Fitting a minibinder to a MaoC family dehydratase

This site on a MaoC family dehydratase posed a mixed chemical problem. An exposed strand offered backbone groups in need of hydrogen-bond partners, while the helices and loops beside it combined greasy surface with polar and charged side chains. A binder had to cover the nonpolar parts without stranding the polar ones away from water.

The target sequence: MKTPRFDAVHVGDLLPGLVAGPITRHTLGVYAGASGDYNPLHIDADVARQAGMTDVIAHGMLSAAYLARVINRWVDQAALRHLGVRFVAITHLGDTVCCQAKVTGKFVQDEENRVELELTARNQAGQIKLTGSAVVALP

The starting binder, 65 residues long: SAFSLFFFFSIAALPGSEIEIDQLAGNEAILRLRDLDDPDKPPMVFRVRYDPESGQVTIRRLNAP

Predicted starting complex, target first:
């Protein structure tokens, strides 16, 4: 995907989104190995149930990575200035993760054109799982 | 891409937590993890680095006690 010029971007614009999942045990096994996050809540259903959950849960950071990918499809990684993510609710087995990024601001800082983004990750029922913000540089 | 690799590290990111990532260079970033249920607790701070030659991601806690 080609990065837009600053003057072609407008507040309210949506970036191309990302739909990931459905989340499976295989998804979580692959992510655990890749991330080094072997917390048994993501792996061992018996441990998850003892902790009060119905089954294993997805890593919050997996969905944060999906949000980061939305940004990286739009801009080069060197253009990222800030990324903040708040973990709001658990993503469960079988969920899809629907990622959206929206332009919420444009400004100049340090003689550099910057765009602020609002980020959300929702499941298939529209329930918010992650919220966030990002700042990226544009030419 | 290096964006994707920032998220291949062991961070407990349960509801009630927040991360902030500030990029230092193309292959390196600072990640802060906050516990929103305990706002007086200082954030955990990590340096994340990607080595494109080896493909290796290195994560180091910067503010360990």

All structures and binding outcomes here came from computation, with nothing measured in the lab. In the starting model, the binder's first helix lay against the target's helices, and its first strand paired with the target's Leu83, Val85 and Phe87. A script made each mutant from the running best.

The first mutant was S10P/A12D/E20D. The binder's Ser10 had formed a backbone hydrogen bond with the target's Ser35 and touched Asp37, Ala12 had no steady contact, and Glu20 lay against the target's His82. Predicted binding improved greatly, and all three substitutions were carried forward. Pro10 gave up the backbone bond but rested on the target's Gly36 and Asp37. Asp12 hydrogen-bonded to the target's Asn39, despite the like charge of Asp37 nearby, and Asp20 stayed on His82. Proline may have stiffened the loop usefully, although its share of the gain was not isolated.

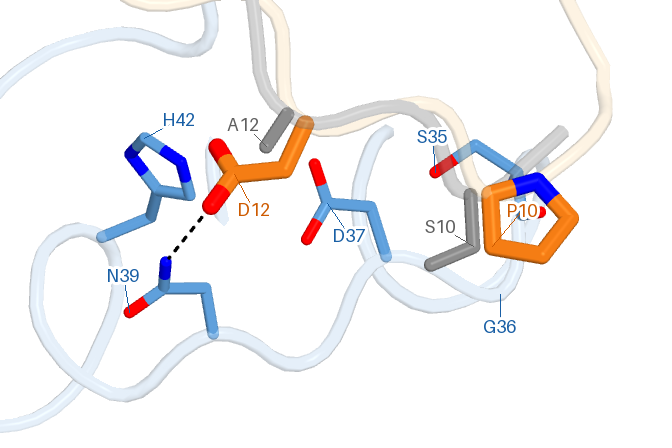
S10P and A12D near the target's Ser35, Gly36, Asp37 and Asn39, with old side chains gray, new ones orange and target residues blue. These views use one predicted model apiece and draw its polar contacts as dashes; the text follows the consensus of the predictions, so the two can differ.

In S17T/I21S/Q23D, the binder's Ser17 and Ile21 had paired with the backbone of the target's Phe87 and Leu83, respectively. Ile21 also packed against Leu83, and Gln23 reached the target's Gln77, Ala78, Leu80 and Arg81. The modelled interface was far worse than that of the running best. Strand pairing survived and Thr17 added contact with Phe87, but Ser21 lost the Leu83 packing and Asp23 kept only a backbone bond to Arg81. Backbone pairing apparently needed side-chain support.

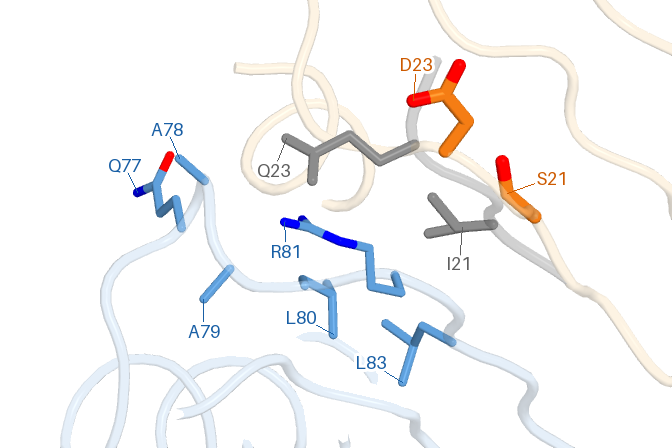
Q23D and I21S beside the target's Gln77, Leu80, Arg81 and Leu83.

D12A/A13P/I19L removed the binder's link from Asp12 to the target's Asn39 and changed Ala13 and Ile19, both seated on the target's Met61 and Phe87. Binding was expected to decrease. Pro13 and Leu19 kept those partners, though Leu19 lost side-chain contact with the target's Val85. The missing Asn39 bond or a loop strained by proline could have been responsible.

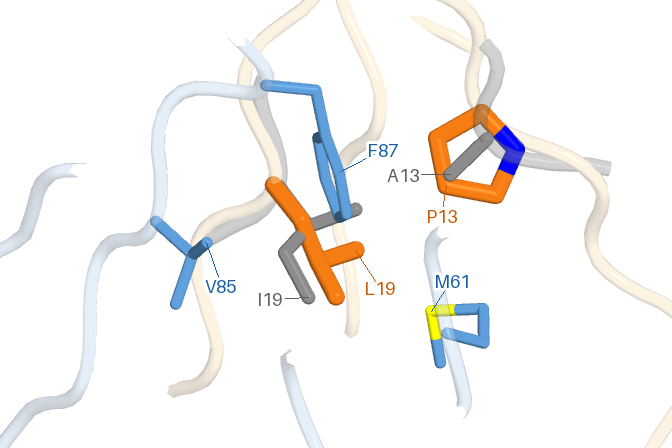
I19L and A13P with the target's Met61, Val85 and Phe87.

A13I/D20M enlarged the binder's Ala13, on the target's Met61 and Phe87, and replaced Asp20, on the target's His82. This mutant was a worse predicted binder than the running best. Both new side chains kept the same partners, but the binder's Phe3 and Phe8 lost the target's Ile71 and Tyr31. Extra bulk at position 13 may have nudged the helix out of place.

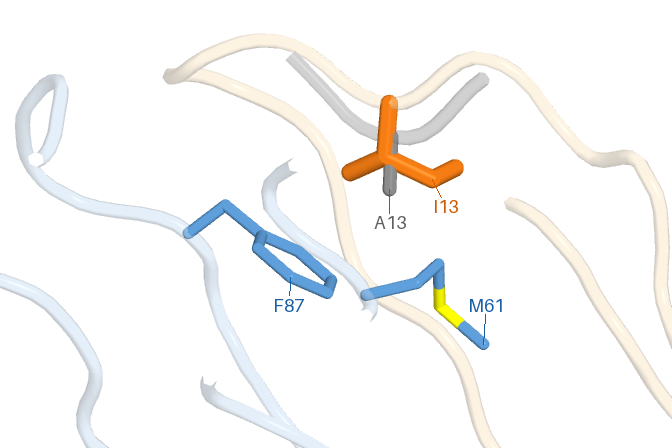
A13I beside the target's Met61 and Phe87.

F3L/I19L changed the binder's Phe3, set among the target's Ala68, Ile71, Asn72, Gln77 and Leu80, and Ile19, on the target's Met61, Val85 and Phe87. It was predicted to bind more tightly and became the running best. Leu3 kept all of that packing except Gln77, and the backbones of the binder's Ala2 and Leu3 gained hydrogen bonds to Asn72. Leu19 again packed on Met61 and Phe87. The smaller leucine at position 3 perhaps let the helix settle closer, though neither substitution was tested alone.

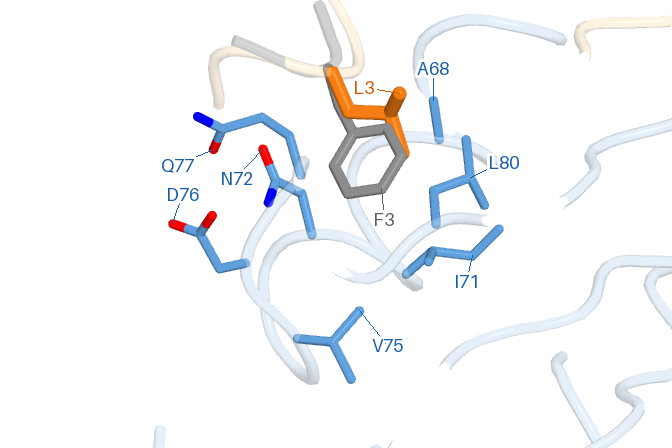
F3L among the target's Ala68, Ile71, Asn72, Gln77 and Leu80.

In F6W/F7A/F8L, the binder's Phe6 had no steady contact, Phe7 covered the target's Met61, Ala64, Ala65, Ala68 and Leu83, and Phe8 touched the target's Tyr31 and Ala34. Predicted binding suffered. Ala7 packed only on Ala65, Leu8 only on Ala34, and Trp6 took over much of the vacated surface. Covering that patch from a neighboring position seemingly did not compensate.

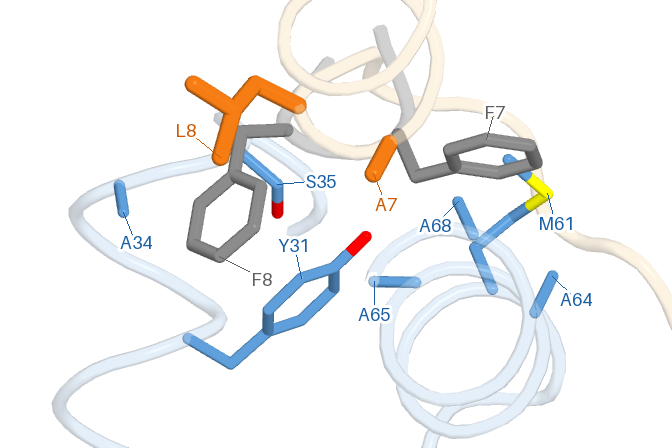
F7A and F8L near the target's Tyr31, Ala34, Met61 and Ala65.

A2Y/L19E/Y50S altered the binder's Ala2, which met the target's Asn72 and Gln77, Leu19, on the target's Met61 and Phe87, and Tyr50, which grazed Gln77. The computed interface was much poorer than that of the running best. The binder adopted a different pose, with Tyr2 brushing the target's Ser35 and neither Glu19 nor Ser50 in steady contact. The cost of burying a carboxylate on a greasy patch was a likely cause.

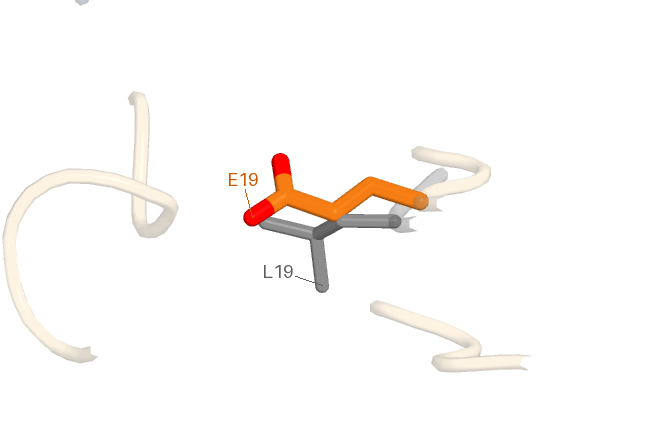
L19E, with the old binder laid onto the new pose and no target residue close enough to draw.

L3Y/F7A replaced the binder's Leu3, by the target's Ile71 and Leu80, and Phe7, on the patch around the target's Ala64. Binding was expected to fall relative to the running best. Tyr3 packed only against the target's Gln77, and Ala7 kept just its backbone bond to the target's Tyr31. The binder's Phe6 moved onto Ala68 and Leu83, but the helix had probably lost too much nonpolar contact.

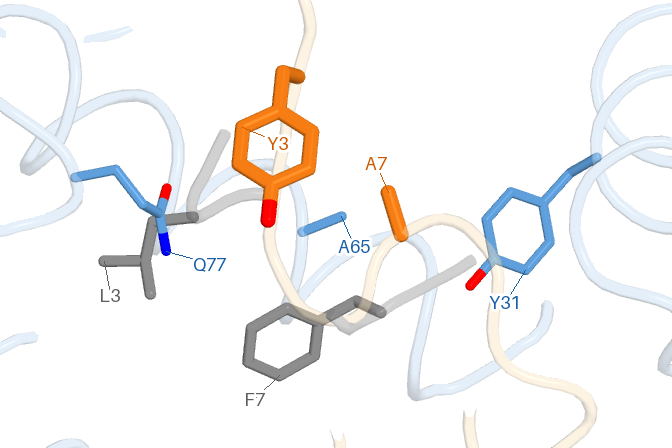
L3Y and F7A with the target's Tyr31, Ala65 and Gln77, the old binder laid onto the new pose.

S1D/L3Y paired the same substitution of Leu3 with one at the binder's Ser1, which had touched the target's Arg69 and hydrogen-bonded to Asn72. The mutant was modelled as a worse binder. Asp1 found no steady partner, even in Arg69, and Tyr3 only skimmed the surface. With Phe7 intact this time, the result suggested that tyrosine fitted poorly where leucine had sat.

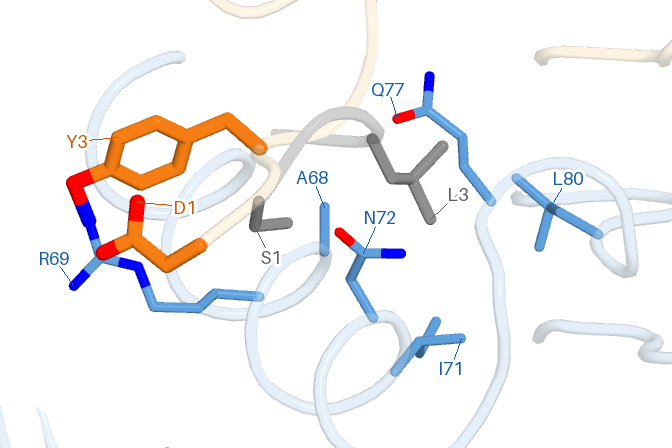
L3Y and S1D near the target's Arg69, Ile71, Asn72 and Leu80.

F7L/D12N/P15N changed the binder's Phe7, on the target's Met61 and neighboring alanines, Asp12, by now only grazing the target's Asp37 and Asn39, and Pro15, on the target's Val88, Ala89 and Ile90. It was predicted to bind far less tightly. No reliable pose emerged, so contacts could not explain the result, though weakening two nonpolar contacts together was a plausible cause.

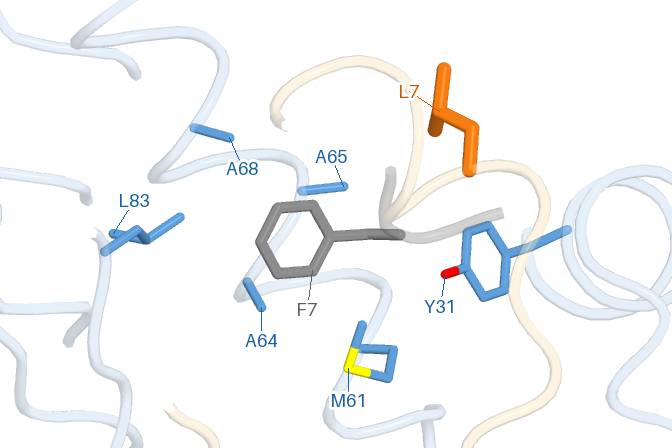
F7L with the target's Tyr31, Met61, Ala64, Ala65, Ala68 and Leu83.

In F8V/G16D, the binder's Phe8 had rested on the target's Tyr31 and Ala34, and Gly16 had paired with the backbone of the target's Phe87. Computed binding worsened. Val8 kept its neighbors and added the target's Ser35. Asp16 lost the backbone bond and formed a salt bridge to the target's Arg86, while the binder's Glu18 lost its own. The mutant thus seemed to have sacrificed strand pairing merely to move a salt bridge.

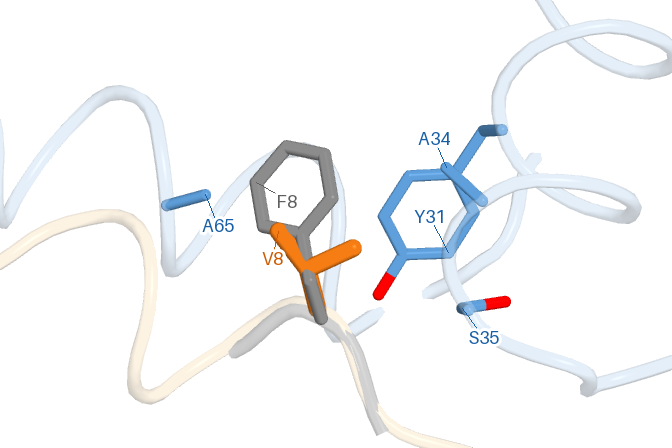
F8V beside the target's Tyr31, Ala34, Ser35 and Ala65.

F9E/L14V/E18K changed the binder's lightly engaged Phe9 and Leu14, near the target's Ser35 and Phe87 respectively, and Glu18, the salt-bridge partner of the target's Arg86. The predicted interface was far worse than that of the running best. Glu9 made no steady contact, Val14 grazed Phe87, and Lys18 lay against Arg86. Repulsion between those positive charges probably contributed, and bonds to the target's Asn72 also disappeared.

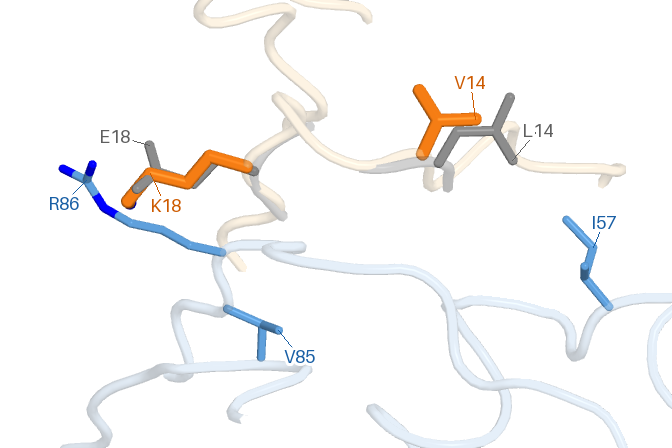
E18K and L14V near the target's Ile57, Val85 and Arg86.

A13K/S17E put charges at the binder's Ala13, on the target's Met61 and Phe87, and Ser17, paired with the Phe87 backbone. Binding was expected to drop sharply. The model gave no dependable pose to interpret, but a long, charged lysine seemed ill suited to a nonpolar spot that alanine had filled.

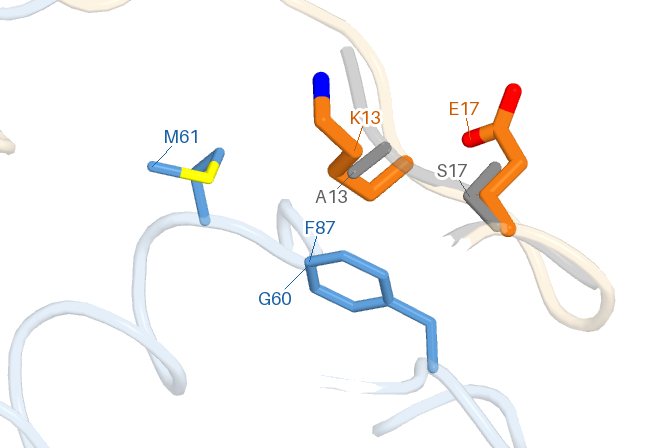
A13K and S17E beside the target's Gly60, Met61 and Phe87.

L3W/F8V/P10W replaced the binder's Leu3, among the target's Ala68, Ile71, Asn72 and Leu80, Phe8, on the target's Tyr31 and Ala34, and Pro10, on the target's Gly36 and Asp37. This was a much worse predicted binder, and its pose shifted. Trp10 gained hydrogen bonds to the target's Ser35 and Asp37, but Val8 lost Tyr31 and Trp3 lost Ala68 and Ile71. The indole was probably too large for the space around position 3.

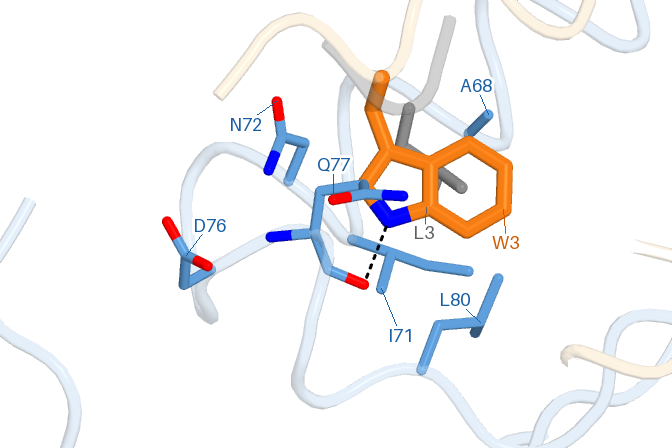
L3W among the target's Ala68, Ile71, Asn72, Gln77 and Leu80.

S4G/F9V/M44A trimmed the binder's Ser4, on the target's Ala65, Phe9, which brushed the target's Tyr31, Ser35 and Asp37, and Met44, which had no steady contact. The mutant was predicted to bind more tightly and became the running best. The new residues touched little or nothing. Elsewhere, the backbones of the binder's Leu3 and Gly26 bonded to the target's Gln77 and the binder's Leu24 met Leu80, while contacts with the target's His82 faded. Less bulk may have allowed better seating, but the contacts did not single out a cause.

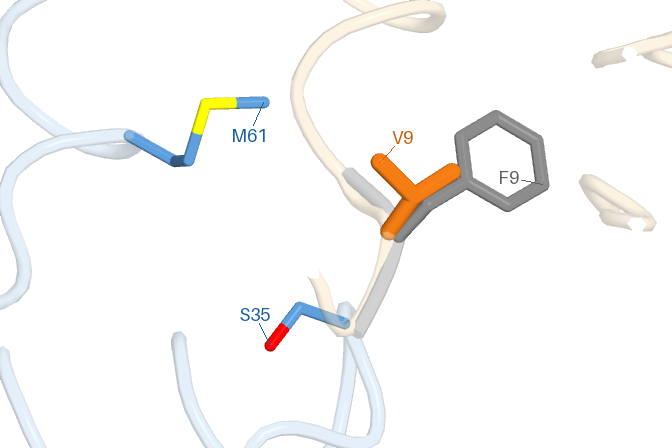
F9V near the target's Ser35 and Met61.

F7Y/P10V/L19A changed the binder's Phe7 and Leu19, which shared the target's Met61, and Pro10, on the target's Gly36 and Asp37. Predicted binding suffered badly. Tyr7 left its nonpolar patch and packed only on the target's Tyr31, Val10 made glancing contacts, and Ala19 no longer reached Met61. The patch probably offered no good place for a hydroxyl, and alanine was too short to replace leucine's packing.

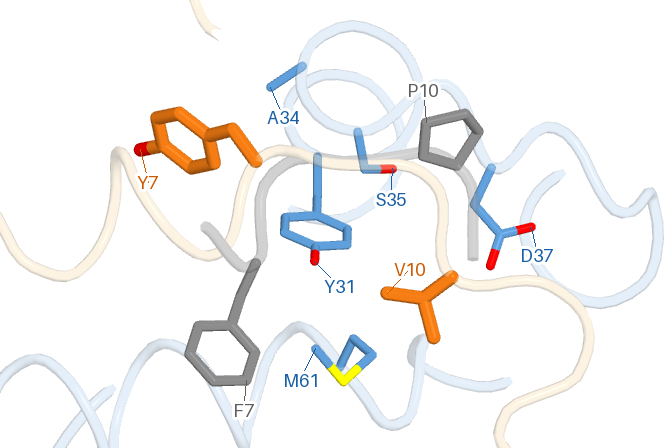
F7Y and P10V with the target's Tyr31, Asp37 and Met61, the old binder laid onto the new pose.

L3R/L19T/I21W replaced the binder's Leu3, Leu19 and Ile21, whose partners included the target's Ile71, Met61 and Leu83, respectively. The modelled interface was far poorer than that of the running best. Arg3 had no steady contact, Thr19 lost Met61, and Trp21 lost the Leu83 packing. The strands stayed paired and new hydrogen bonds formed with the target's Arg81 and His82, apparently too little to offset the lost hydrophobic contact.

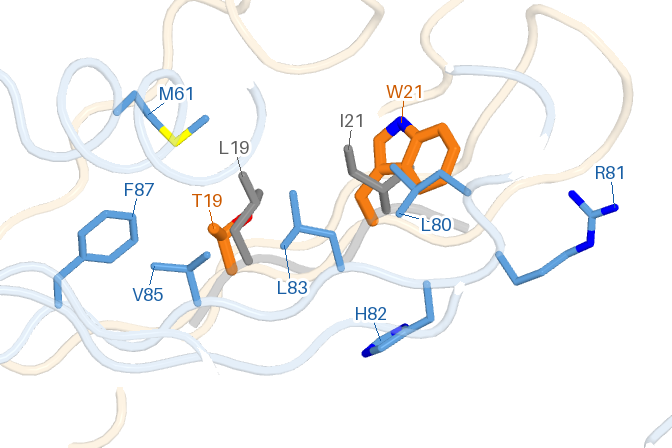
L19T and I21W with the target's Met61, His82, Leu83, Val85 and Phe87.

In L3H/L19Y/L24R, the binder's Leu3 and Leu24 had both packed on the target's Leu80, and Leu19 on the target's Met61 and Phe87. Binding was expected to decrease greatly. His3 only brushed the target's Asn72 and Gln77, and Arg24 had no steady partner. Tyr19 actually added packing on the target's Ala64 and Val85, so the damage may have come mainly from the polar residues at positions 3 and 24.

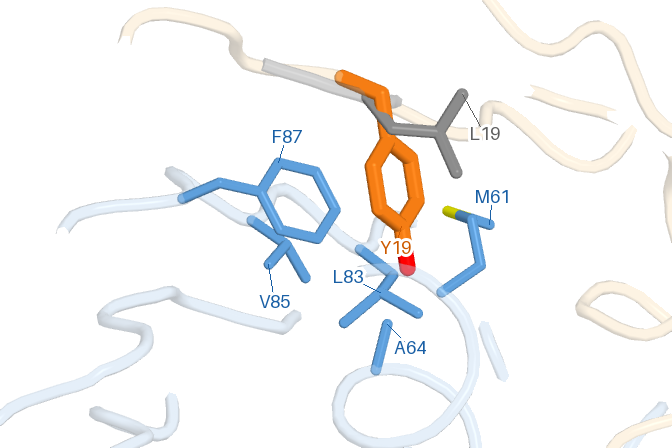
L19Y among the target's Met61, Ala64, Leu83, Val85 and Phe87.

L19K/I21V/G26M changed the binder's Leu19, on the target's Met61 and Phe87, Ile21, on the target's Leu83, and Gly26, whose backbone bonded to the target's Gln77. It was a far worse predicted binder, with no trustworthy pose from which to read contacts. As with glutamate earlier, a charge at position 19 was a likely culprit.

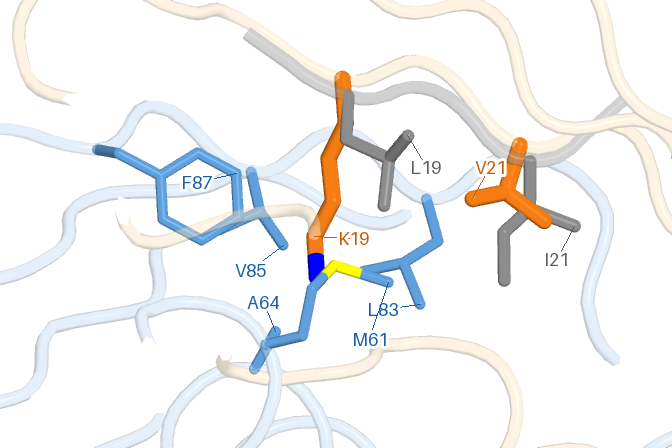
L19K and I21V by the target's Met61, Leu83, Val85 and Phe87, the mutant laid onto the earlier design's pose.

The best design overall carried F3L/S4G/F9V/S10P/A12D/I19L/E20D/M44A. Its interface was modelled with confidence, and its predicted binding was far better than that of the starting binder.

Its sequence: SALGLFFFVPIDALPGSELDIDQLAGNEAILRLRDLDDPDKPPAVFRVRYDPESGQVTIRRLNAP

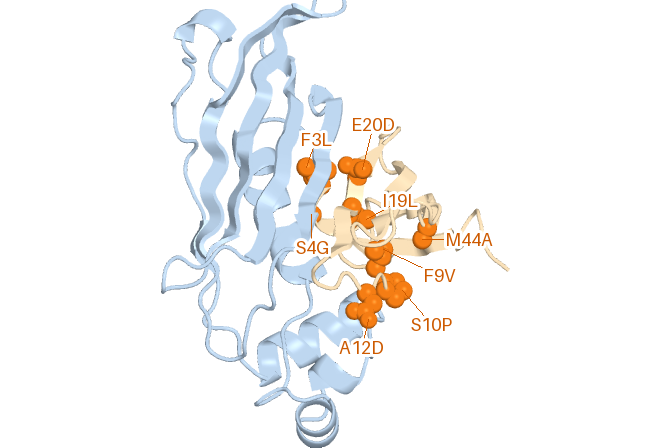
The final complex, with the target pale blue, the binder pale orange and side chains that differ from the start as orange spheres.

Because substitutions always came in groups, preferences at single positions remained inferences. The predictions favored a binder strand paired with the target's Leu83, Val85 and Phe87, with glycine at binder position 16 and well-fitted nonpolar side chains alongside: leucine at 19 and alanine at 13 against the target's Met61 and Phe87, and isoleucine at 21 against Leu83. On the binder's helix, they favored leucine at 3 by the target's Ile71 and Leu80, with nearby backbone free to bond to Asn72 and Gln77, and phenylalanine at 7 over the target's Met61, Ala64, Ala65 and Ala68. Around this core, the favored binder kept Phe8 on the target's Tyr31, Pro10 on Gly36 and Asp37, Pro15 on Val88 through Ile90, Glu18 beside Arg86 and Leu24 on Leu80, with small residues at 4 and 9.

The predictions disfavored charges at binder positions 3, 13 and 19, polar or oversized rings at 3, shrinking or hydroxylating Phe7, and a positive charge facing the target's Arg86. Extra hydrogen bonds at the rim did not make up for lost nonpolar packing.